A binder for this site on a DUF305 domain-containing protein has to cover small and greasy helical side chains while accommodating the glutamates, aspartates and arginines around them. The target sequence is: MRRIAAVLLLAVFLAACGQGDDGSQEASAEPNSADVEFVQQMIPHHEQAVEMAKLVDDRTQRPQLVQLSQDIVSSQGNEIDTMTAWLEEWGEEPDAGGMDHGGGHDDMAMPGVMTEEEMEGLMALEGRTFDLAFSEMMIAHHEGAIEMAETEQDEGSLPKVKDLAERIVEAQEAEIEQMQGWLQDWR

The starting design is a 66-residue minibinder: MKKKGIYAVIVEIKGDKISVKPYNFEDEEEMKKFLDENFSGKVEEVIIYFSYDDMKEKNEERREKR

A model of the two together, with the target as the first chain:
């Protein structure tokens, strides 16, 4: 009568250290420098587009331009809110290295952004001249946004930021095509 | 008074391009010479102010009148 009760106490050398921080919150990937820079620069870029779009209602008689301006204010306003919330989540400042610090210097300039002089010049226009100038300037402004968004798609790491950049490219390419078509008709 | 001049916003249409650019001139004669020499496209509009600040003031007045 010999039963070796080999009690295999090979329980569970579960290192408790693997439990708290590792499993449940791994989806909270941090932004890389490209994600942060994109959001920091795109916010003021969008803010200028909204400012331009708000000029339209009492300077044009073209209902399609009024509709476009309302769409820009709404969609880019929502995107500003999203990006602002991301900066807060990341603990990043909204104006780090932005144009507001540079004034007339171009090393931090966002592509397609209008100078204060160009904005005041646009504000002085109305009617046909406004419609043409606004559309040309907004096309250039959109092309700048697309350039920034394509850089984010290439260099960014956070899927949500890259998804926003993709949507910006798609929406603004469509708006450029609209304005280019209108310029052909309005000239 | 020695700095008083013309601040002009010039709108040019050339082919498919529209240009809206500000310029400073000492006087009207200089501006007319510049227009004659420098725009190959259609000058659609010239808006004249005493200064950049005069333009900003007039833009602000327009905003207040809806």

Its strands lie across target L125, T129 and L132, and its second helix runs past target E120 and M123. Every structure and effect on binding here comes from computation, not experiment.

The first variant combines V11I and Y49R, in strands 1 and 3. Binder V11 rests on target L125 and T129, while Y49 grazes target A124. With both replacements, predicted affinity falls. The complex has no reliable model, and the pairing hides which change is responsible.

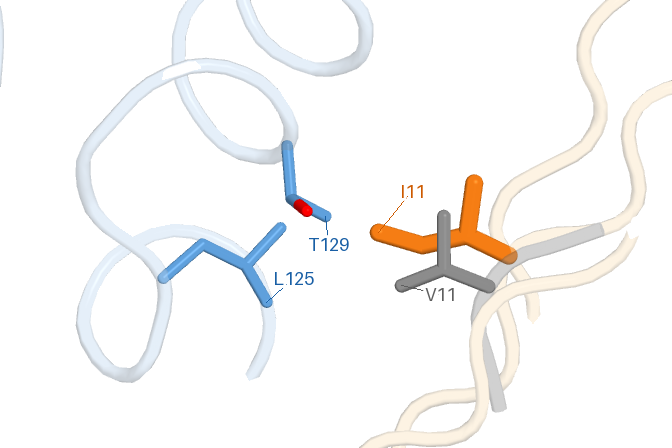
V11I overlaid on the earlier pose by target L125 and T129, with the old side chain gray, the new orange and the target blue. In every panel, a dashed line is a polar contact in that particular model; a bond that most other predictions lack is treated as absent in the text.

Y52N replaces a helix 2 tyrosine that lies against target E117 and E120. For this binder, modelled association is disfavored relative to the incumbent, the best design so far. Its placement is uncertain; asparagine may be too short to cover the glutamates' methylenes.

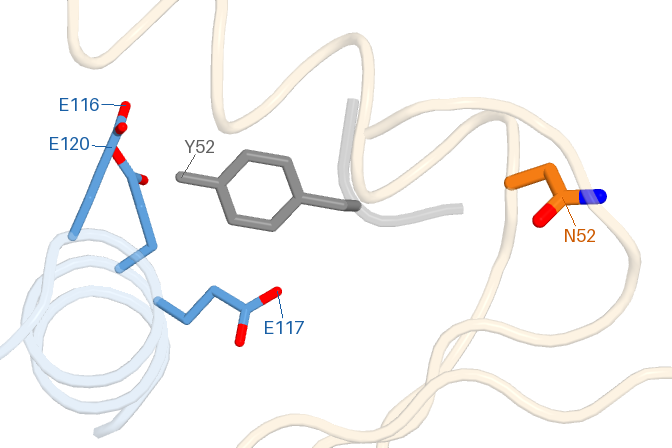
Y52N overlaid on the earlier pose, with target E116, E117 and E120.

Y49H changes the binder tyrosine at the edge of target A124, and computed affinity falls. No dependable pose emerges. Perhaps a smaller, more polar ring covers the alanine's methyl less well.

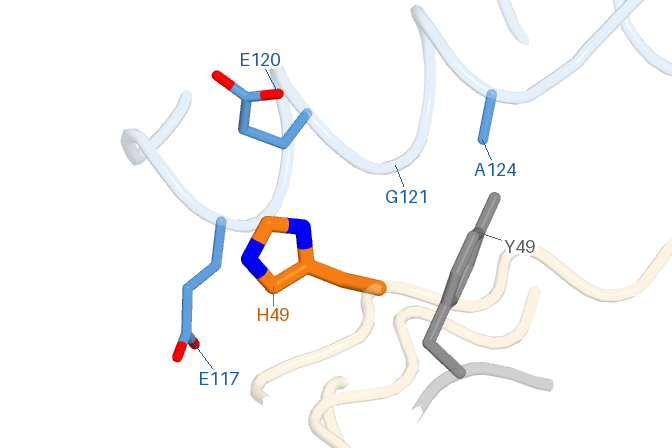
Y49H overlaid on the earlier pose, with target E117, E120, G121 and A124.

V11I alone adds one carbon to the valine touching target L125 and T129. The binder likely ranks below the incumbent. Its position is unresolved, but there may be little spare room here.

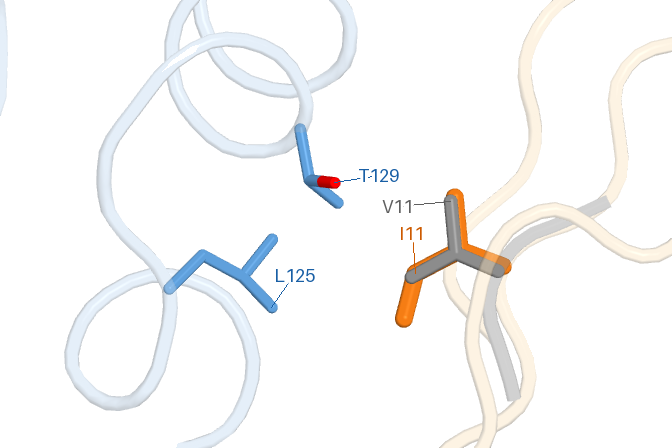
V11I with target L125 and T129.

Y49A removes the ring beside target A124. This should make binding weaker. Again the docking is uncertain, and so light a contact hardly explains the loss; the tyrosine may also support the binder's fold.

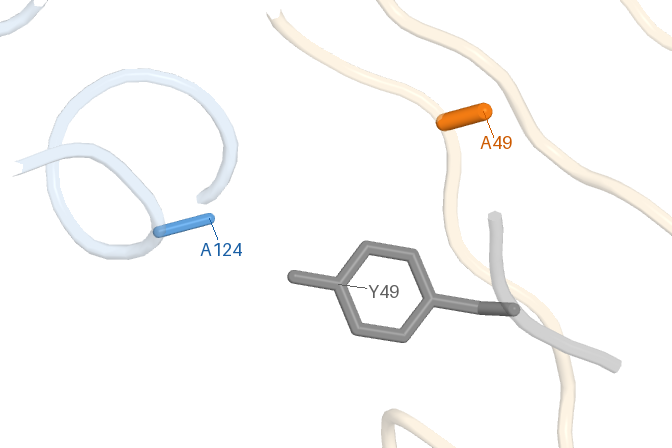
Y49A overlaid on the earlier pose, with target A124.

Next come E44T and Y52M. Binder E44, in strand 3, forms a salt bridge with target R128, and Y52 covers target E117 and E120. What follows for predicted binding is impairment, with no trustworthy pose. Losing either the charge or the ring could be responsible.

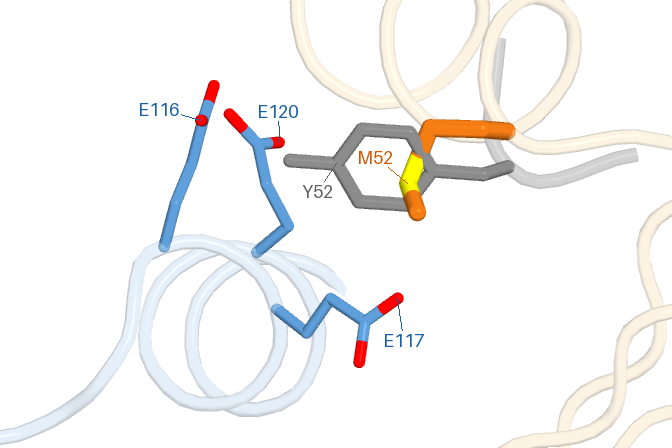
Y52M overlaid on the earlier pose, with target E116, E117 and E120.

M55F replaces a helix 2 methionine leaning on target E120. With it, predicted affinity rises sharply, and this variant becomes the incumbent. The phenylalanine touches both target E120 and M123, and I suspect its broad, rigid face seats the helix better than a flexible chain does.

The interface shifts as well. Binder Y7 gains a hydrogen bond to target E120, V9 reaches target A124, and I18 reaches target T129. Binder V11 leaves target L125, E45 loses its packing against target T129, and K42 moves away from the like charge of target R128. Binder R62 now sits among target D58, R59 and E126.

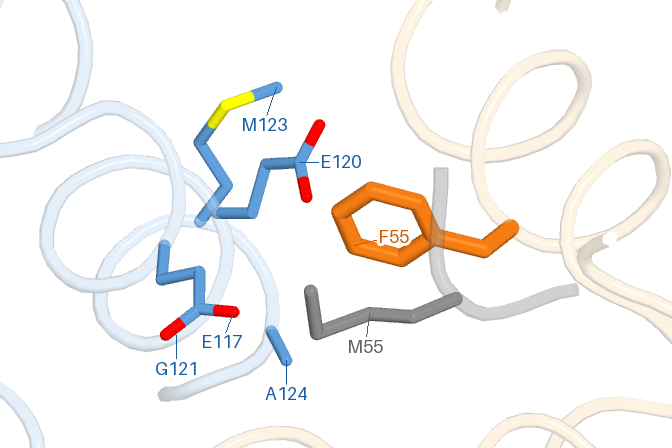
M55F with target E117, E120, G121, M123 and A124.

On this background, I13Q is paired with R62D. Binder I13, in strand 1, brushes target R128 and L132. Binder R62, in helix 2, forms salt bridges with target D58 and E126, hydrogen-bonds to the D58 backbone and lies against target R59 despite their like charges. Modelled association is strongly disfavored. Neither new residue holds a contact, and binder E44 loses its bridge to target R128. An aspartate facing two acids is a plausible culprit, though I13Q may contribute.

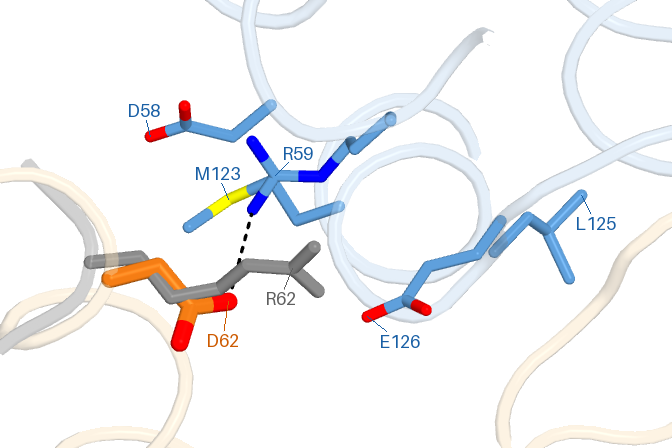
R62D with target D58, R59, M123, L125 and E126.

V20W enlarges a strand 2 valine resting on target G121 and L125, and computed affinity falls. The tryptophan keeps those contacts, reaches target A133 and M137, and hydrogen-bonds to the target E118 backbone, but binder Y7 loses its bond to target E120. The added contacts do not explain the decline; the bulk may disturb the fit nearby.

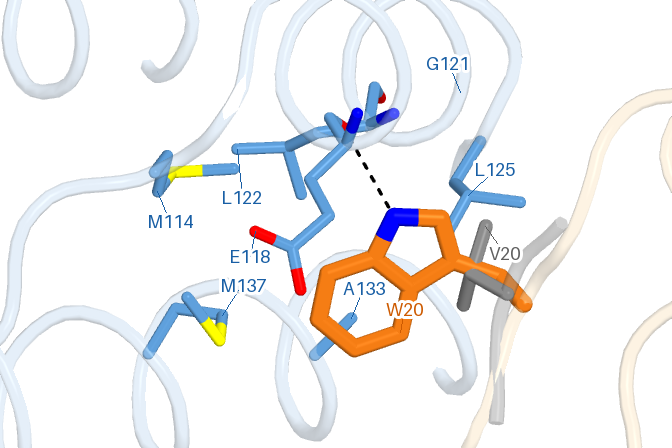
V20W with target M114, E118, G121, L122, L125, A133 and M137.

R62E reverses the charge that bridges target D58 and E126. The binder likely ranks below the incumbent. The glutamate finds no lasting partner, and binder I18 slips off target T129. The two acids presumably outweigh any attraction to target R59.

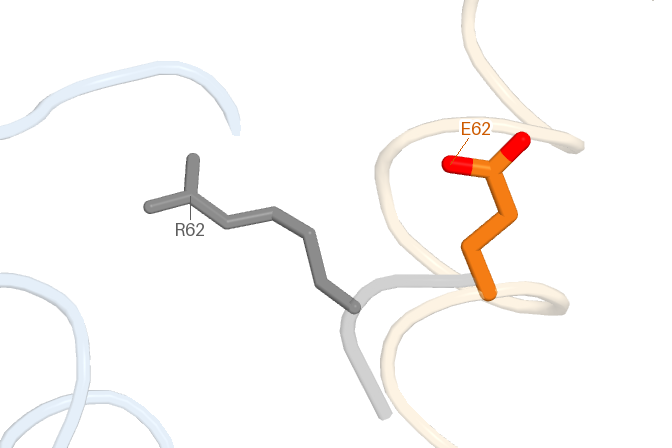
R62E with the old binder overlaid on the new pose and no target residues drawn.

V20I and R66F change the valine over target G121 and L125 and the terminal arginine that skims target D57. Together they should make binding much weaker. The complex is poorly defined, so crowding at binder position 20 cannot be separated from the lost charge at 66.

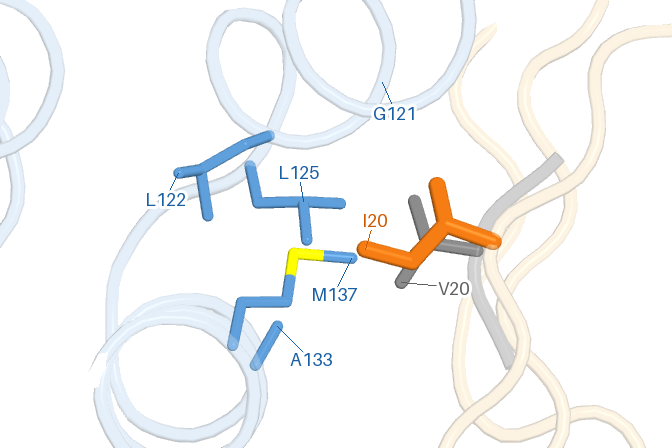
V20I with target G121, L122, L125, A133 and M137.

Y49R is tried alone, with the tyrosine now settled against target A124. What follows for predicted binding is severe impairment, and the binder cannot be placed reliably. Like histidine and alanine, arginine apparently cannot replace this large aromatic face.

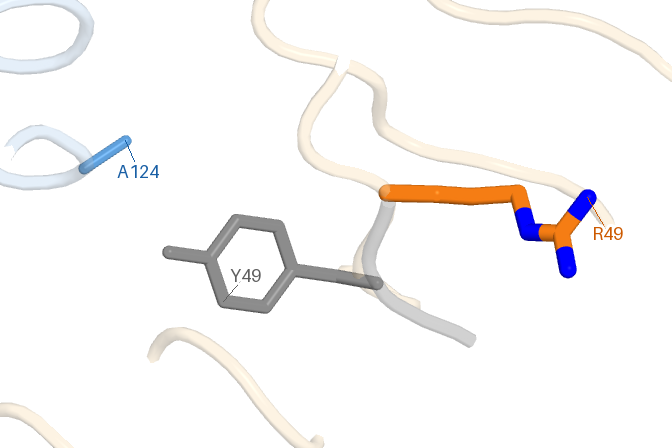
Y49R overlaid on the earlier pose, with target A124.

P22V replaces the strand 2 proline touching target E117. Predicted affinity drops steeply. No credible pose remains, and I would guess that proline's compact ring or its backbone constraint matters to the fit.

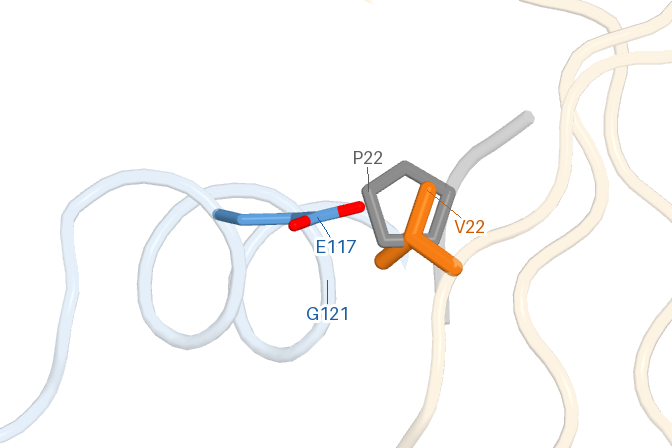
P22V with target E117 and G121.

R62Y puts an aromatic ring in place of the arginine between target D58 and E126. Modelled association is disfavored. The tyrosine makes no persistent contact, suggesting that size cannot substitute for charge.

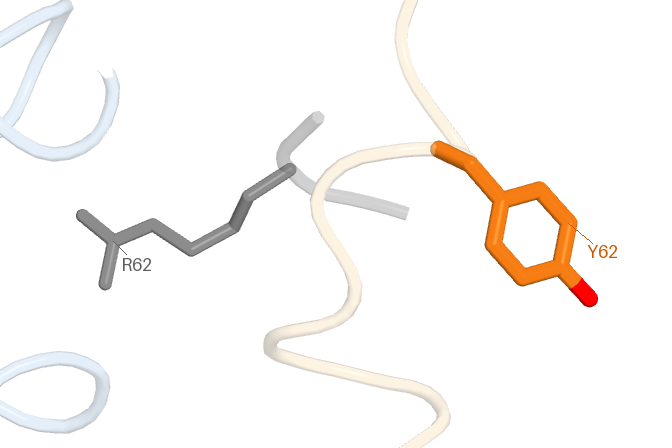
R62Y with the old binder overlaid on the new pose and no target residues drawn.

R62A trims that same salt-bridging arginine to a methyl, and computed affinity falls. The alanine only grazes target D58 and R59, and renewed packing by binder V11, I47 and R63 does not compensate. Acidic, aromatic and small substitutes all lose the salt bridges, which is probably their shared cost.

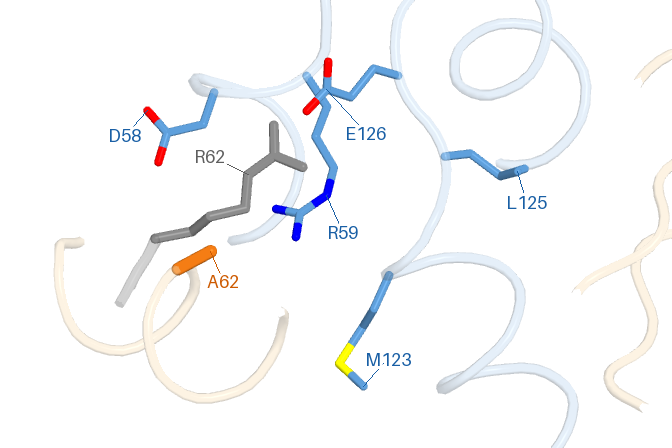
R62A with target D58, R59, M123, L125 and E126.

Y7F comes with N59Q. Binder Y7, in strand 1, hydrogen-bonds to target E120; binder N59, in helix 2, hydrogen-bonds to target R59 and touches target M123. The variant likely ranks above the incumbent, and both replacements are carried forward. F7 gives up the hydrogen bond and only brushes target E120, while Q59 keeps both of the asparagine's contacts. The longer amide may reach more comfortably, but the contacts do not explain the gain and neither replacement is isolated.

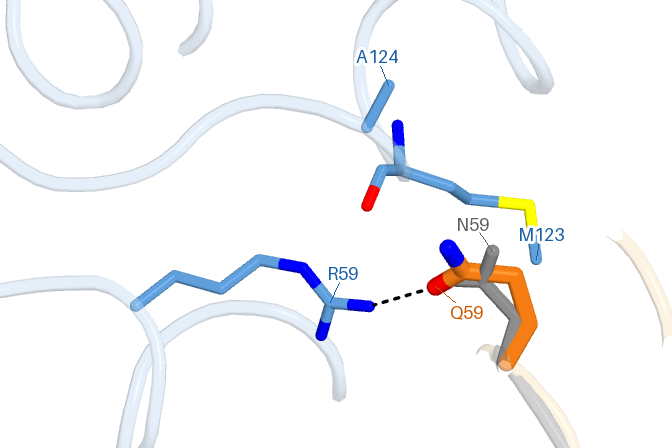
N59Q with target R59, M123 and A124.

E30D and R63K both preserve charge. Binder E30, in helix 1, has no regular target contact, and R63, in helix 2, just reaches target M123. They should leave binding about the same, and the incumbent stays. Neither new side chain engages the target, consistent with both positions being peripheral.

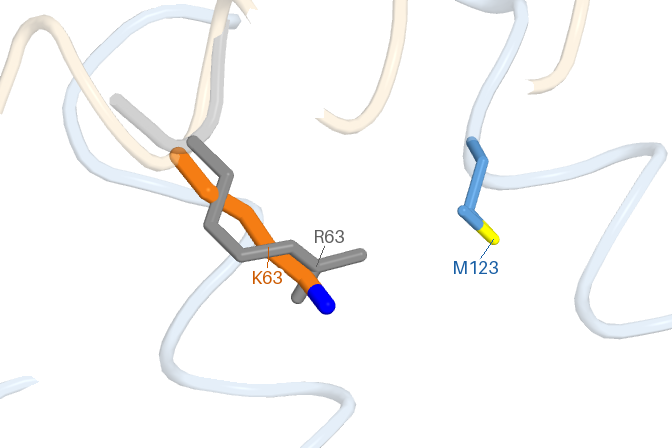
R63K with target M123.

The best design carries Y7F, M55F and N59Q. It is predicted to bind far better than the start, with a confidently modelled interface: MKKKGIFAVIVEIKGDKISVKPYNFEDEEEMKKFLDENFSGKVEEVIIYFSYDDFKEKQEERREKR

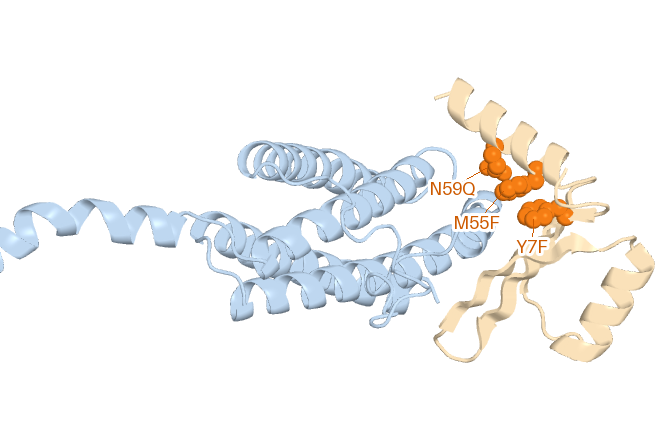
The final complex, with the target pale blue, the binder pale orange and side chains that differ from the start as orange spheres.

For this target, the predictions favor aromatic faces over the helix bearing E120 and A124: phenylalanine at binder position 55, the clearest gain, and tyrosines at 49 and 52. They favor compact side chains on the strands, with binder V11 against target T129, V20 over target G121 and L125, and P22 at target E117. Binder V9 and I18 extend this nonpolar surface in the model, though neither was varied.

Around that core, the predictions favor arginine at binder position 62 to bridge target D58 and E126. The final model also pairs binder E44 with target R128, binder R66 with target D57, and the binder's Q59 amide with target R59, though none was tested alone. The changes to avoid are enlarging the valines at 11 and 20, removing the proline or the rings at 49 and 52, and giving up the positive charge at 62.